The target is the ROK family domain protein from Oscillatoriaceae, and the binder is a nanobody; each chain is numbered sequentially.

Target sequence: MASGPYIAQQVRQSLTEQSQQGEIIRNLVNHQLDNITAQIVSQAANEGDELCQNAIKLAGWAIGVGIGNTANLINPQRFILGGGVTKAGDLFWHQVRQISRQTALPEVDFEIVPAQLGDEAPLWGAVALAETALEN

Starting binder sequence: QVKLEESGGGLVQAGGSLRLSCAASGSTSSISEMGWFRQAPGKEREFVADIYLSSGSTYYADSVKGRFTIYRDNYKNTVYLQMNSLKPEDTAVYYCNARKEYKTKQYWGQGTQVTVSS

Predicted complex (target, then binder):
């Protein structure tokens, strides 16, 4: 599952394997790759770092497919995404919304919202099902 | 609820330019993004470009980057697609698209034909 730590880990691994890429993000963390976060990946992507742009697109794609498939199975009214992944910026959210809409059947309607500030990262999976079980 | 009306399509020679317009009406107060998709005969509808109305952030399909520009009016009810350096493979019906904040439901216009002759 794509998450904030996962995005940062994938970028760190790519940078370790491809020393000629990621100059923007390397400079942002003063070459201390352990300091990379999803937010810093997003900042680098906004500044034109293609390695970071691709990492964010892949993560957003994976989450979007998961949301769309879940929407087809359960038909929830709302998905709530939390944790560090939500700080991956507008490119991430655009990808999630676009891919989830492509994956979900046309007649299945749902919302995708960010968790409120301070919510825990595991919350996004558990709360996504709450709106469909109100009568229970 | 939301009505989208496209205009500006037509016939143009390769290398030429067109500007598409899309006006939104109806329940527009919560529209958060508008954009364009296109569909060529026998192909699936594909994403072209969109813009977030509050921030102005834009996104483009790789096939149109550098040639197409999406922008909005000052009141965010109308978006435009400036299409430059048109190629025959850009020939398609272009559909305006809108989405309300937090919703994944999409609103579609009826489409405007763009034909690029070689």
């Amino acid at each position: 599952m794509a998450s904030g730590p996962y995005i940062a880990q994938q970028v760190r691994q790519s940078l370790t394997e491809q020393s000629q890429q990621g100059e923007i993000i390397r400079n942002l963390v003063n070459h201390q790759l352990d300091n990379i976060t999803a937010q810093i990946v997003s900042q680098a992507a906004n500044e034109g770092d293609e390695l970071c742009q691709n990492a964010i697109k892949l993560a957003g794609w994976a989450i979007g497919v998961g949301i769309g498939n879940t929407a087809n199975l359960i038909n929830p009214q709302r998905f709530i995404l939390g944790g560090g992944v939500t700080k991956a910026g507008d490119l991430f959210w655009h990808q999630v919304r676009q891919i989830s809409r492509q994956t979900a059947l046309p007649e299945v309607d749902f919302e995708i919202v960010p968790a409120q500030l301070g919510d825990e990262a595991p919350l996004w999976g558990a709360v996504a099902l709450a709106e469909t079980a109100l009568e229970n | 609820q939301v009505k989208l009306e496209e205009s500006g399509g037509g016939l143009v020679q390769a290398g030429g330019s067109l500007r598409l317009s899309c006006a939104a009406s109806g329940s527009t107060s919560s529209i958060s993004e508008m954009g364009w998709f296109r569909q060529a005969p026998g192909k699936e509808r594909e994403f072209v470009a969109d813009i977030y109305l509050s921030s102005g952030s834009t996104y483009y399909a790789d096939s149109v980057k550098g040639r197409f520009t999406i922008y909005r009016d000052n009141y965010k009810n109308t978006v435009y697609l400036q299409m430059n350096s048109l190629k025959p493979e850009d020939t398609a019906v272009y559909y305006c698209n809108a989405r309300k904040e937090y919703k994944t439901k999409q609103y579609w216009g009826q489409g405007t034909q763009v034909t690029v002759s070689s």

Nobody has measured binding here: the structures and the effects of every substitution are computed by a structure prediction model.

## Variant 1: position 102

Problem: Tyr102 sits in the binder's CDR3. The model cannot place the starting design with confidence, so no contact can be named for it. Does the variant with isoleucine in place of Tyr102 bind the target less or more avidly than the starting design?

Solution: Less avidly, the model predicts, by a plain margin. The starting design remains the best design so far. The variant has no reliable pose either, so the contacts cannot tell us why.

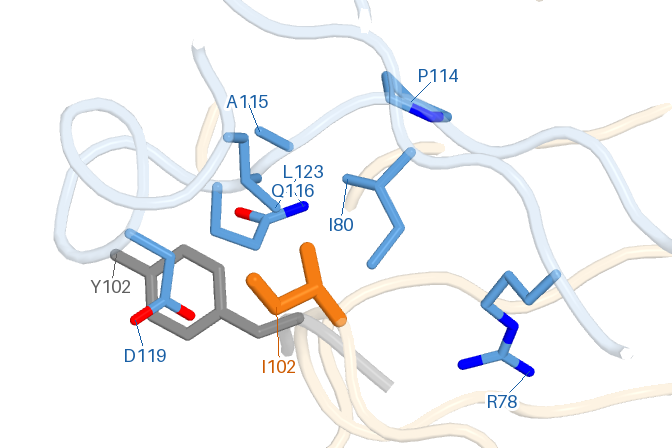
Close-up of isoleucine in place of Tyr102, old side chain gray and new one orange, with the old binder laid onto the new pose and target residues including Ile80, Pro114 and Leu123 in blue. Dashes in these pictures mark polar contacts in a single prediction; the description keeps to bonds found in a majority of the models.

## Variant 2: position 104

Problem: Thr104, also in CDR3, again has no dependable contact in the starting design. Should we expect isoleucine in place of Thr104 to leave binding intact, or change it?

Solution: Change it, for the better, in the model's prediction. This variant becomes the best design so far. Ile104 now lies against the target's Arg97, Arg101, Asp109 and Phe110, and its backbone hydrogen-bonds to the backbone of Phe110. Isoleucine is larger and oilier than threonine, which probably suits Phe110.

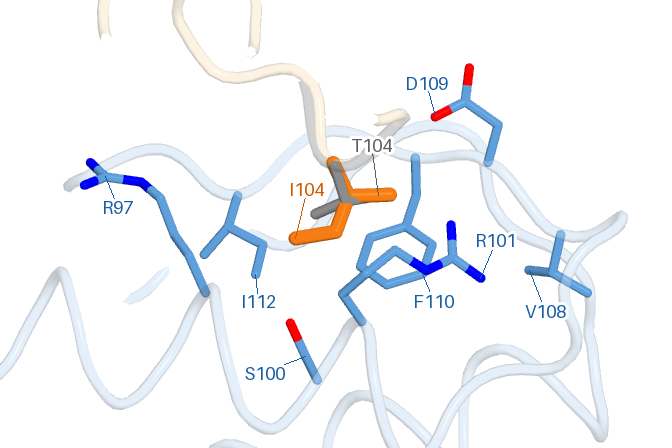
Close-up of isoleucine in place of Thr104, with target residues Arg97, Arg101, Asp109 and Phe110.

## Variant 3: position 104 again

Problem: Ile104 has the contacts just described. Does aspartate in place of Ile104 hurt or help the binder's binding?

Solution: It hurts, and the predicted loss is large. The best design so far stands. No trustworthy contact remains at 104. A likely reason is charge: aspartate is a poor partner for Phe110 and shares its negative charge with the target's Asp109.

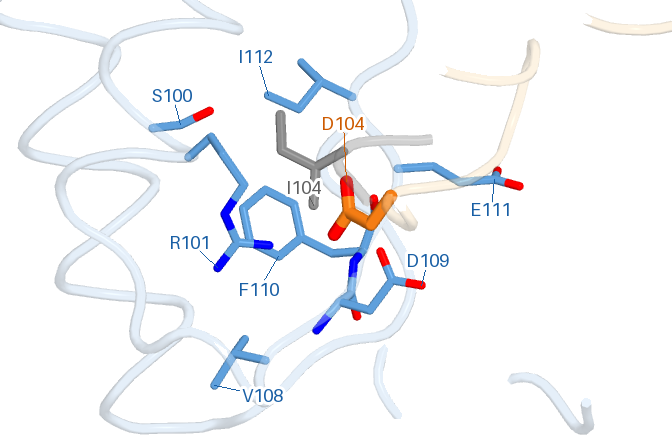
Close-up of aspartate in place of Ile104, laid onto the earlier design's pose, with target residues Arg101, Asp109 and Phe110.

## Variant 4: positions 57, 102 and 104

Problem: Three substitutions arrive together: proline in place of Ser57, histidine in place of Tyr102 and threonine in place of Ile104. In CDR2, Ser57 hydrogen-bonds to the target's Asp90. In CDR3, Tyr102 pairs backbone to backbone with Ile112 and rests on Val113 and Pro114, while Ile104 covers Phe110 and its neighbors. Does the set raise binding?

Solution: It doesn't; predicted binding falls far. The best design so far is kept. All three positions lose their confident contacts. Proline cannot offer serine's hydroxyl to Asp90, and threonine is less oily than isoleucine, but this variant cannot divide the blame.

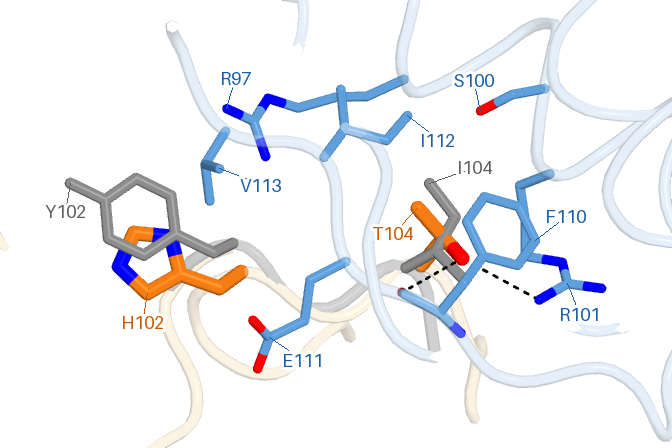
Close-up of threonine in place of Ile104 and histidine in place of Tyr102, with target residues Arg101, Phe110, Ile112 and Val113.

## Variant 5: position 102

Problem: Take Tyr102 alone, with its backbone bond to Ile112 and its packing on Val113 and Pro114. In the computational model, does glutamate in place of Tyr102 tighten or loosen the complex?

Solution: It loosens the modelled complex severely, so the best design so far does not change. The contacts at 102 are no longer reliably placed. Glutamate has no aromatic ring to lay on Val113 and Pro114, and its negative charge would probably be unwelcome near the target's Glu111.

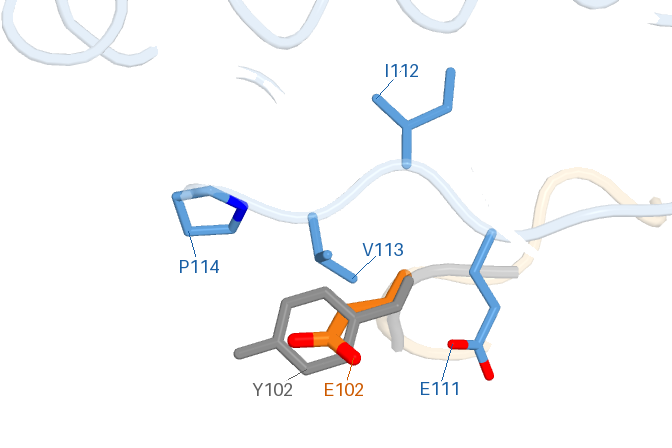
Close-up of glutamate in place of Tyr102, with target residues Glu111, Ile112, Val113 and Pro114.

## Variant 6: position 105

Problem: Lys105, in CDR3, hydrogen-bonds through its backbone to the target's Asp109. Does the variant with asparagine in place of Lys105 bind less or more avidly than the best design so far?

Solution: About equally avidly, by prediction, and the substitution is not carried forward. Asn105 hydrogen-bonds to Arg101 and Asp109 and packs on Asp109. One polar residue replaces another, which may be why little changes.

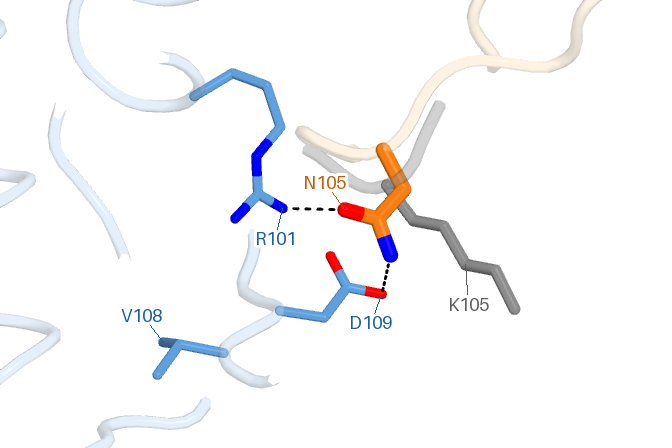
Close-up of asparagine in place of Lys105, with target residues Arg101, Val108 and Asp109.

## Variant 7: positions 55, 57 and 59

Problem: Now CDR2 takes arginine in place of Ser55, tyrosine in place of Ser57 and asparagine in place of Tyr59. Ser55 only grazes Asp90, and Ser57 hydrogen-bonds to it. Tyr59 packs on Asp90, Leu91 and His94, and its side chain hydrogen-bonds to the backbone of Leu91. Is binding left intact, or changed?

Solution: Changed, for the worse, the model predicts, and plainly so. The best design so far holds its place. None of the three new residues has a dependable contact. Asparagine lacks the ring that covered Leu91, a plausible cost, though the three substitutions are not separated.

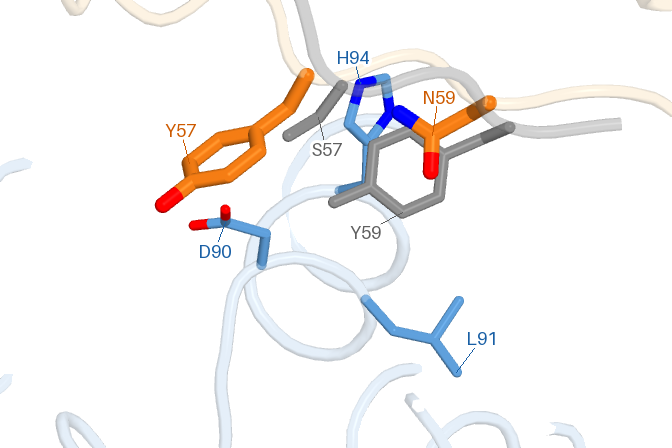
Close-up of asparagine in place of Tyr59 and tyrosine in place of Ser57, with target residues Asp90, Leu91 and His94.

## Variant 8: position 104

Problem: Ile104 still packs on Arg97, Arg101, Asp109 and Phe110. Does asparagine in place of Ile104, polar but uncharged, help or hurt?

Solution: It hurts, with a large predicted loss, and the best design so far is retained. Confident contacts at 104 vanish. Polarity alone, without charge, seems enough to spoil the match with Phe110.

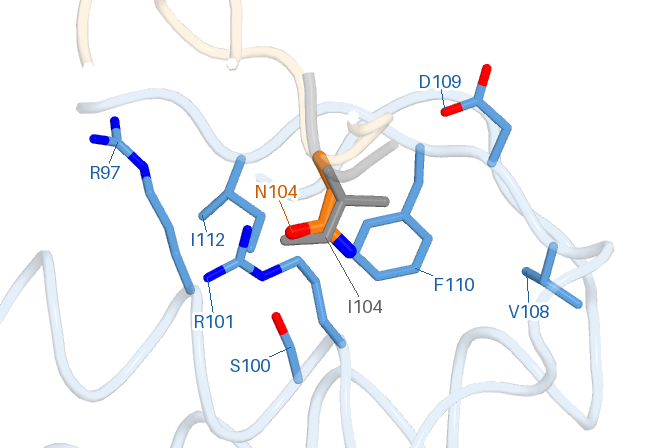
Close-up of asparagine in place of Ile104, with target residues Arg97, Arg101, Asp109 and Phe110.

## Variant 9: position 59

Problem: Tyr59 packs on Asp90, Leu91 and His94 and hydrogen-bonds to the backbone of Leu91. Phenylalanine in place of Tyr59 removes only the hydroxyl. Does it raise binding?

Solution: It does, by prediction, and this variant becomes the best design so far. Phe59 keeps all the packing and gives up the hydrogen bond, while Ser57 now also packs on Asp90. Perhaps the oilier ring suits Leu91 well enough to repay the lost bond.

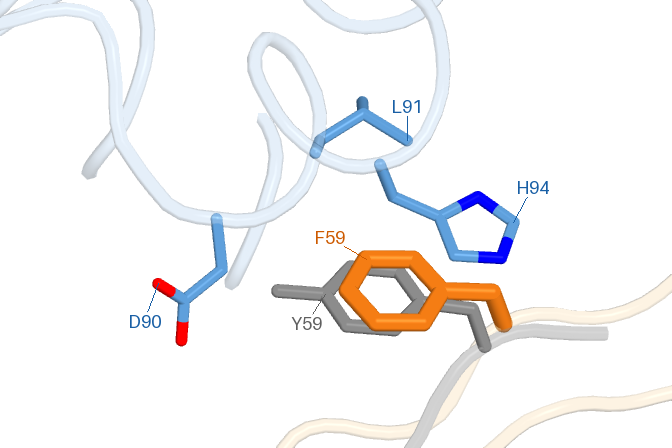
Close-up of phenylalanine in place of Tyr59, with target residues Asp90, Leu91 and His94.

## Variant 10: position 33

Problem: Glu33, in CDR1, makes only faint contact with the target's His94. Does isoleucine in place of Glu33 tighten or loosen the modelled complex?

Solution: It loosens it, plainly, and the best design so far stays put. Ile33 packs on the target's Arg97, while the binder's Arg99 loses its own packing there. Isoleucine cannot balance Arg97's positive charge as glutamate might, which could explain the loss.

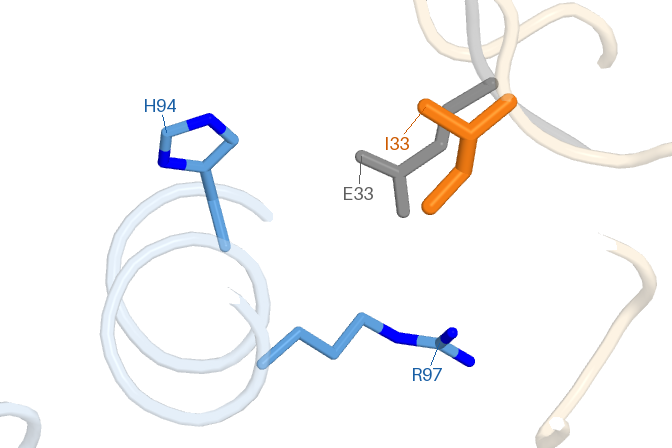
Close-up of isoleucine in place of Glu33, with target residues His94 and Arg97.

## Variant 11: position 104

Problem: Ile104 fills its place against Phe110 and the residues around it. Does the variant with tyrosine in place of Ile104 bind less or more avidly?

Solution: Far less avidly, in the model's estimate; the best design so far survives. The contacts at 104 can no longer be placed. Tyrosine is much bulkier than isoleucine, and may simply be too large here.

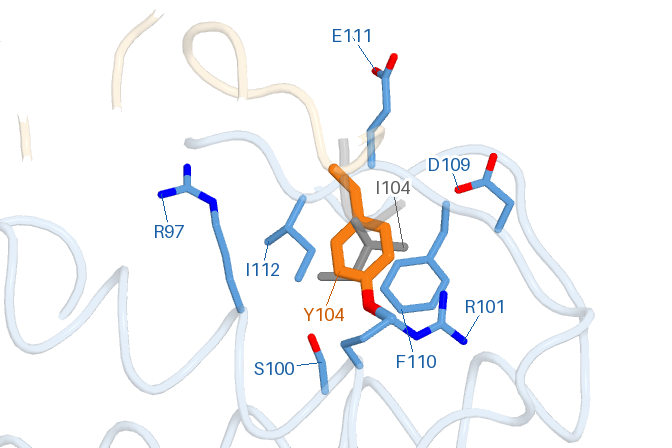
Close-up of tyrosine in place of Ile104, with target residues Arg97, Arg101, Asp109 and Phe110.

## Variant 12: position 32

Problem: Ser32, in CDR1, has no steady contact with the target. Should we expect aspartate in place of Ser32 to leave binding intact, or change it?

Solution: Leave it roughly intact, the model predicts, so the best design so far is not replaced. Asp32 forms a salt bridge with Arg97, as does Glu33, and the binder's Arg99 no longer crowds Arg97 with like charge. The opposite charges suit each other; the contacts do not show why nothing is gained.

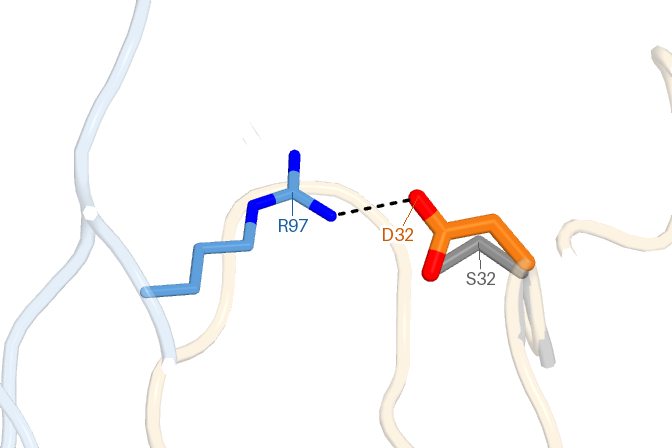
Close-up of aspartate in place of Ser32, with target residue Arg97.

## Variant 13: positions 52, 102 and 103

Problem: Consider serine in place of Tyr52, arginine in place of Tyr102 and glycine in place of Lys103. Tyr52, in CDR2, packs on Asp90 and His94 and hydrogen-bonds through its side chain to the backbone of His94. Tyr102 holds Ile112, Val113 and Pro114. Lys103, in CDR3, packs on Glu111 and forms a salt bridge with it. Does the set hurt or help?

Solution: It hurts, and the predicted drop is large. The best design so far continues. No confident contact remains at any of the three. Two aromatic rings and a salt bridge are given up together, so no single loss can be blamed.

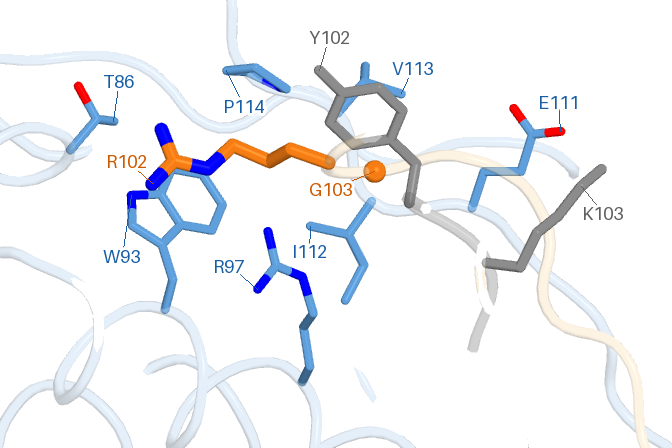
Close-up of arginine in place of Tyr102 and glycine in place of Lys103, with target residues Glu111, Ile112, Val113 and Pro114.

## Variant 14: position 102

Problem: Tyr102 bonds to Ile112 through its backbone and packs on Val113 and Pro114. Does histidine in place of Tyr102, this time alone, raise binding?

Solution: It doesn't; predicted binding is about flat, and the best design so far keeps its tyrosine. His102 retains the backbone bond to Ile112 and packs on Glu111 and Val113. Histidine is also aromatic, which may be why it is tolerated.

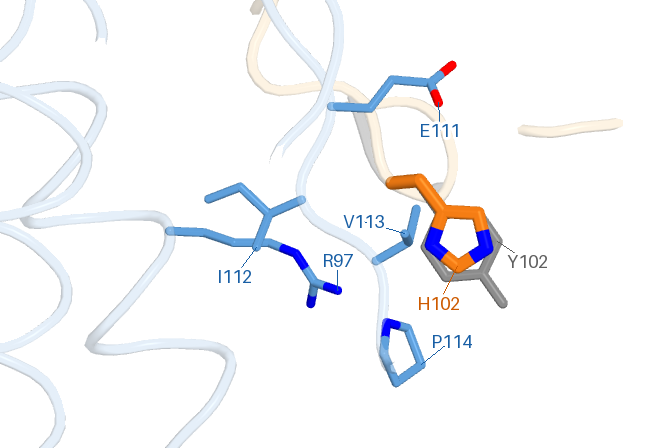
Close-up of histidine in place of Tyr102, with target residues Glu111, Ile112, Val113 and Pro114.

## Variant 15: positions 57, 59 and 99

Problem: Here come arginine in place of Ser57, methionine in place of Phe59 and leucine in place of Arg99. Ser57 hydrogen-bonds to and packs on Asp90; Phe59 covers Asp90, Leu91 and His94; Arg99, in CDR3, packs on Arg97 despite their like charges. Does the modelled complex tighten or loosen?

Solution: It loosens greatly, by prediction, and the best design so far is unchanged. All three positions lose their reliable contacts. Methionine is oily but has no ring, a possible weakness at 59, yet the substitutions cannot be told apart.

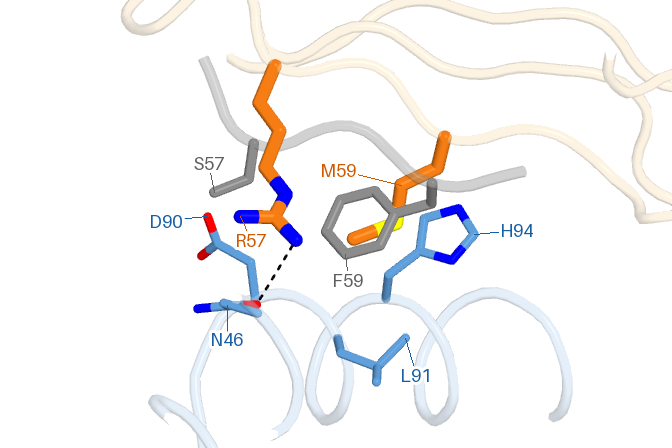
Close-up of methionine in place of Phe59 and arginine in place of Ser57, with target residues Asp90, Leu91 and His94.

## Variant 16: position 55

Problem: In the best design so far, Ser55 hydrogen-bonds to Asp90. Does the variant with phenylalanine in place of Ser55 bind less or more avidly?

Solution: Less avidly, the model predicts, by a plain margin, so Ser55 stays. Phe55 merely skims Asp90. Its side chain cannot hydrogen-bond to that charged residue, which probably accounts for some of the loss.

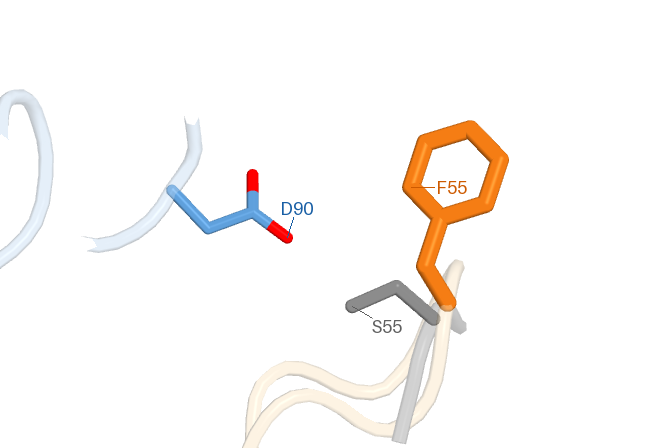
Close-up of phenylalanine in place of Ser55, with target residue Asp90.

## Variant 17: positions 52, 103 and 104

Problem: Three substitutions again: isoleucine in place of Tyr52, serine in place of Lys103 and valine in place of Ile104. Tyr52 touches Asp90 and His94, Lys103 has its salt bridge with Glu111, and Ile104 packs around Phe110. Is binding left intact, or changed?

Solution: Changed, for the better, in the model's prediction, and this variant becomes the best design so far. Ile52 packs on Asp90 alone, and Ser103 lightly meets Phe110 and Glu111. Val104 keeps its backbone bond to Phe110 and packs on Arg101, Asp109, Phe110 and Ile112. Elsewhere, Glu33 gains a salt bridge with Arg97, and Lys105 packs on Asp109. Valine is still compact and oily, which fits position 104, but the gain belongs to the set.

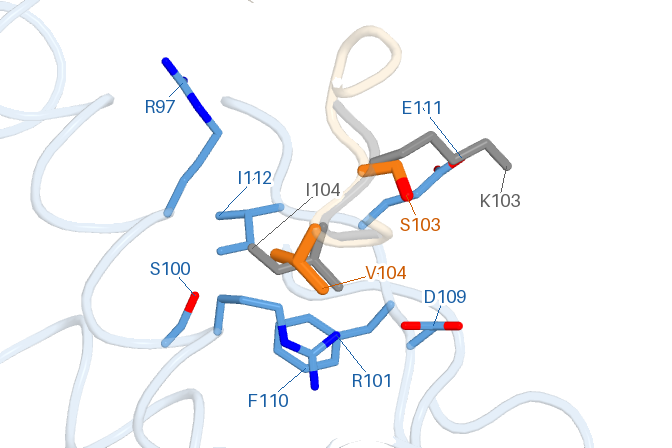
Close-up of valine in place of Ile104 and serine in place of Lys103, with target residues Arg101, Asp109, Phe110 and Ile112.

## Variant 18: positions 59, 102 and 105

Problem: Last, tyrosine in place of Phe59, lysine in place of Tyr102 and glycine in place of Lys105. Phe59 packs on Asp90, Leu91 and His94; Tyr102 packs on Glu111, Val113 and Pro114 and pairs with Ile112 through its backbone; Lys105 packs on Asp109. Does the set hurt or help?

Solution: It hurts, with a large predicted loss, and the best design so far stands. The contacts at all three positions become unreliable. Lysine has no ring for Val113 and Pro114, and glycine has no side chain for Asp109; either could matter, and the set does not say which.

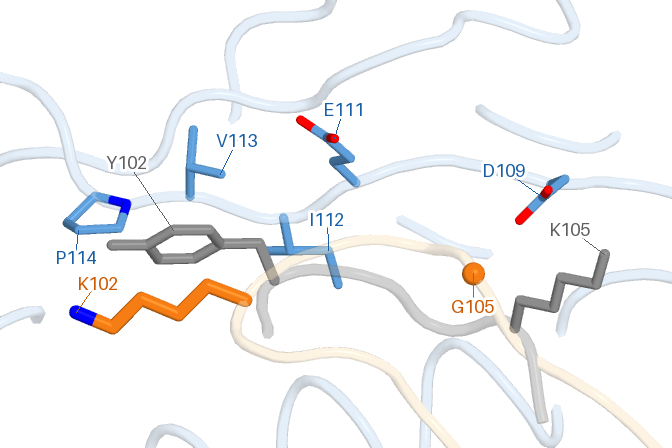
Close-up of lysine in place of Tyr102 and glycine in place of Lys105, with target residues Asp109, Glu111, Val113 and Pro114.

## The final design

The overall best is the variant with Ile52, Phe59, Ser103 and Val104. It is predicted to bind far better than the starting design, though the model is only moderately confident of its interface.

Final binder sequence: QVKLEESGGGLVQAGGSLRLSCAASGSTSSISEMGWFRQAPGKEREFVADIILSSGSTFYADSVKGRFTIYRDNYKNTVYLQMNSLKPEDTAVYYCNARKEYSVKQYWGQGTQVTVSS

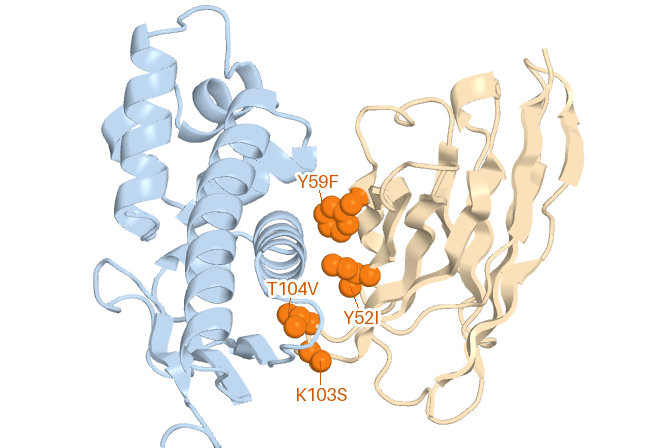
The whole final complex, target pale blue and binder pale orange, with the side chains that differ from the start as orange spheres.

## What this target wants from a binder

The predictions favor a CDR3 that lies along the target's stretch from Asp109 to Pro114. Position 104 wants a compact, oily side chain: isoleucine is favored over threonine, and valine also serves, within a set that improves. Aspartate, asparagine and tyrosine are all to be avoided there. Position 102 wants an aromatic ring beside Val113, with tyrosine and histidine about equal. Glutamate is strongly disfavored; isoleucine also loses, though in a design without a reliable pose. Arginine and lysine fail only in company, so their own effects stay open. Position 105 accepts lysine or asparagine near Asp109.

In CDR2, position 59 favors phenylalanine over tyrosine against Leu91 and His94; asparagine and methionine appear only in losing sets. Serines at 55 and 57 suit Asp90 with small hydroxyl groups. Phenylalanine at 55 is disfavored, while every replacement at 57 comes mixed with others. Isoleucine at 52 and serine at 103 belong to the final design, but their separate worth is unknown.

In CDR1, keeping the acid at 33 is favored, plausibly because it can answer Arg97's positive charge; a second acid at 32 adds nothing clear. Arg99 still faces Arg97 with like charge, and its replacement has been tried only within a losing set, so that question remains open.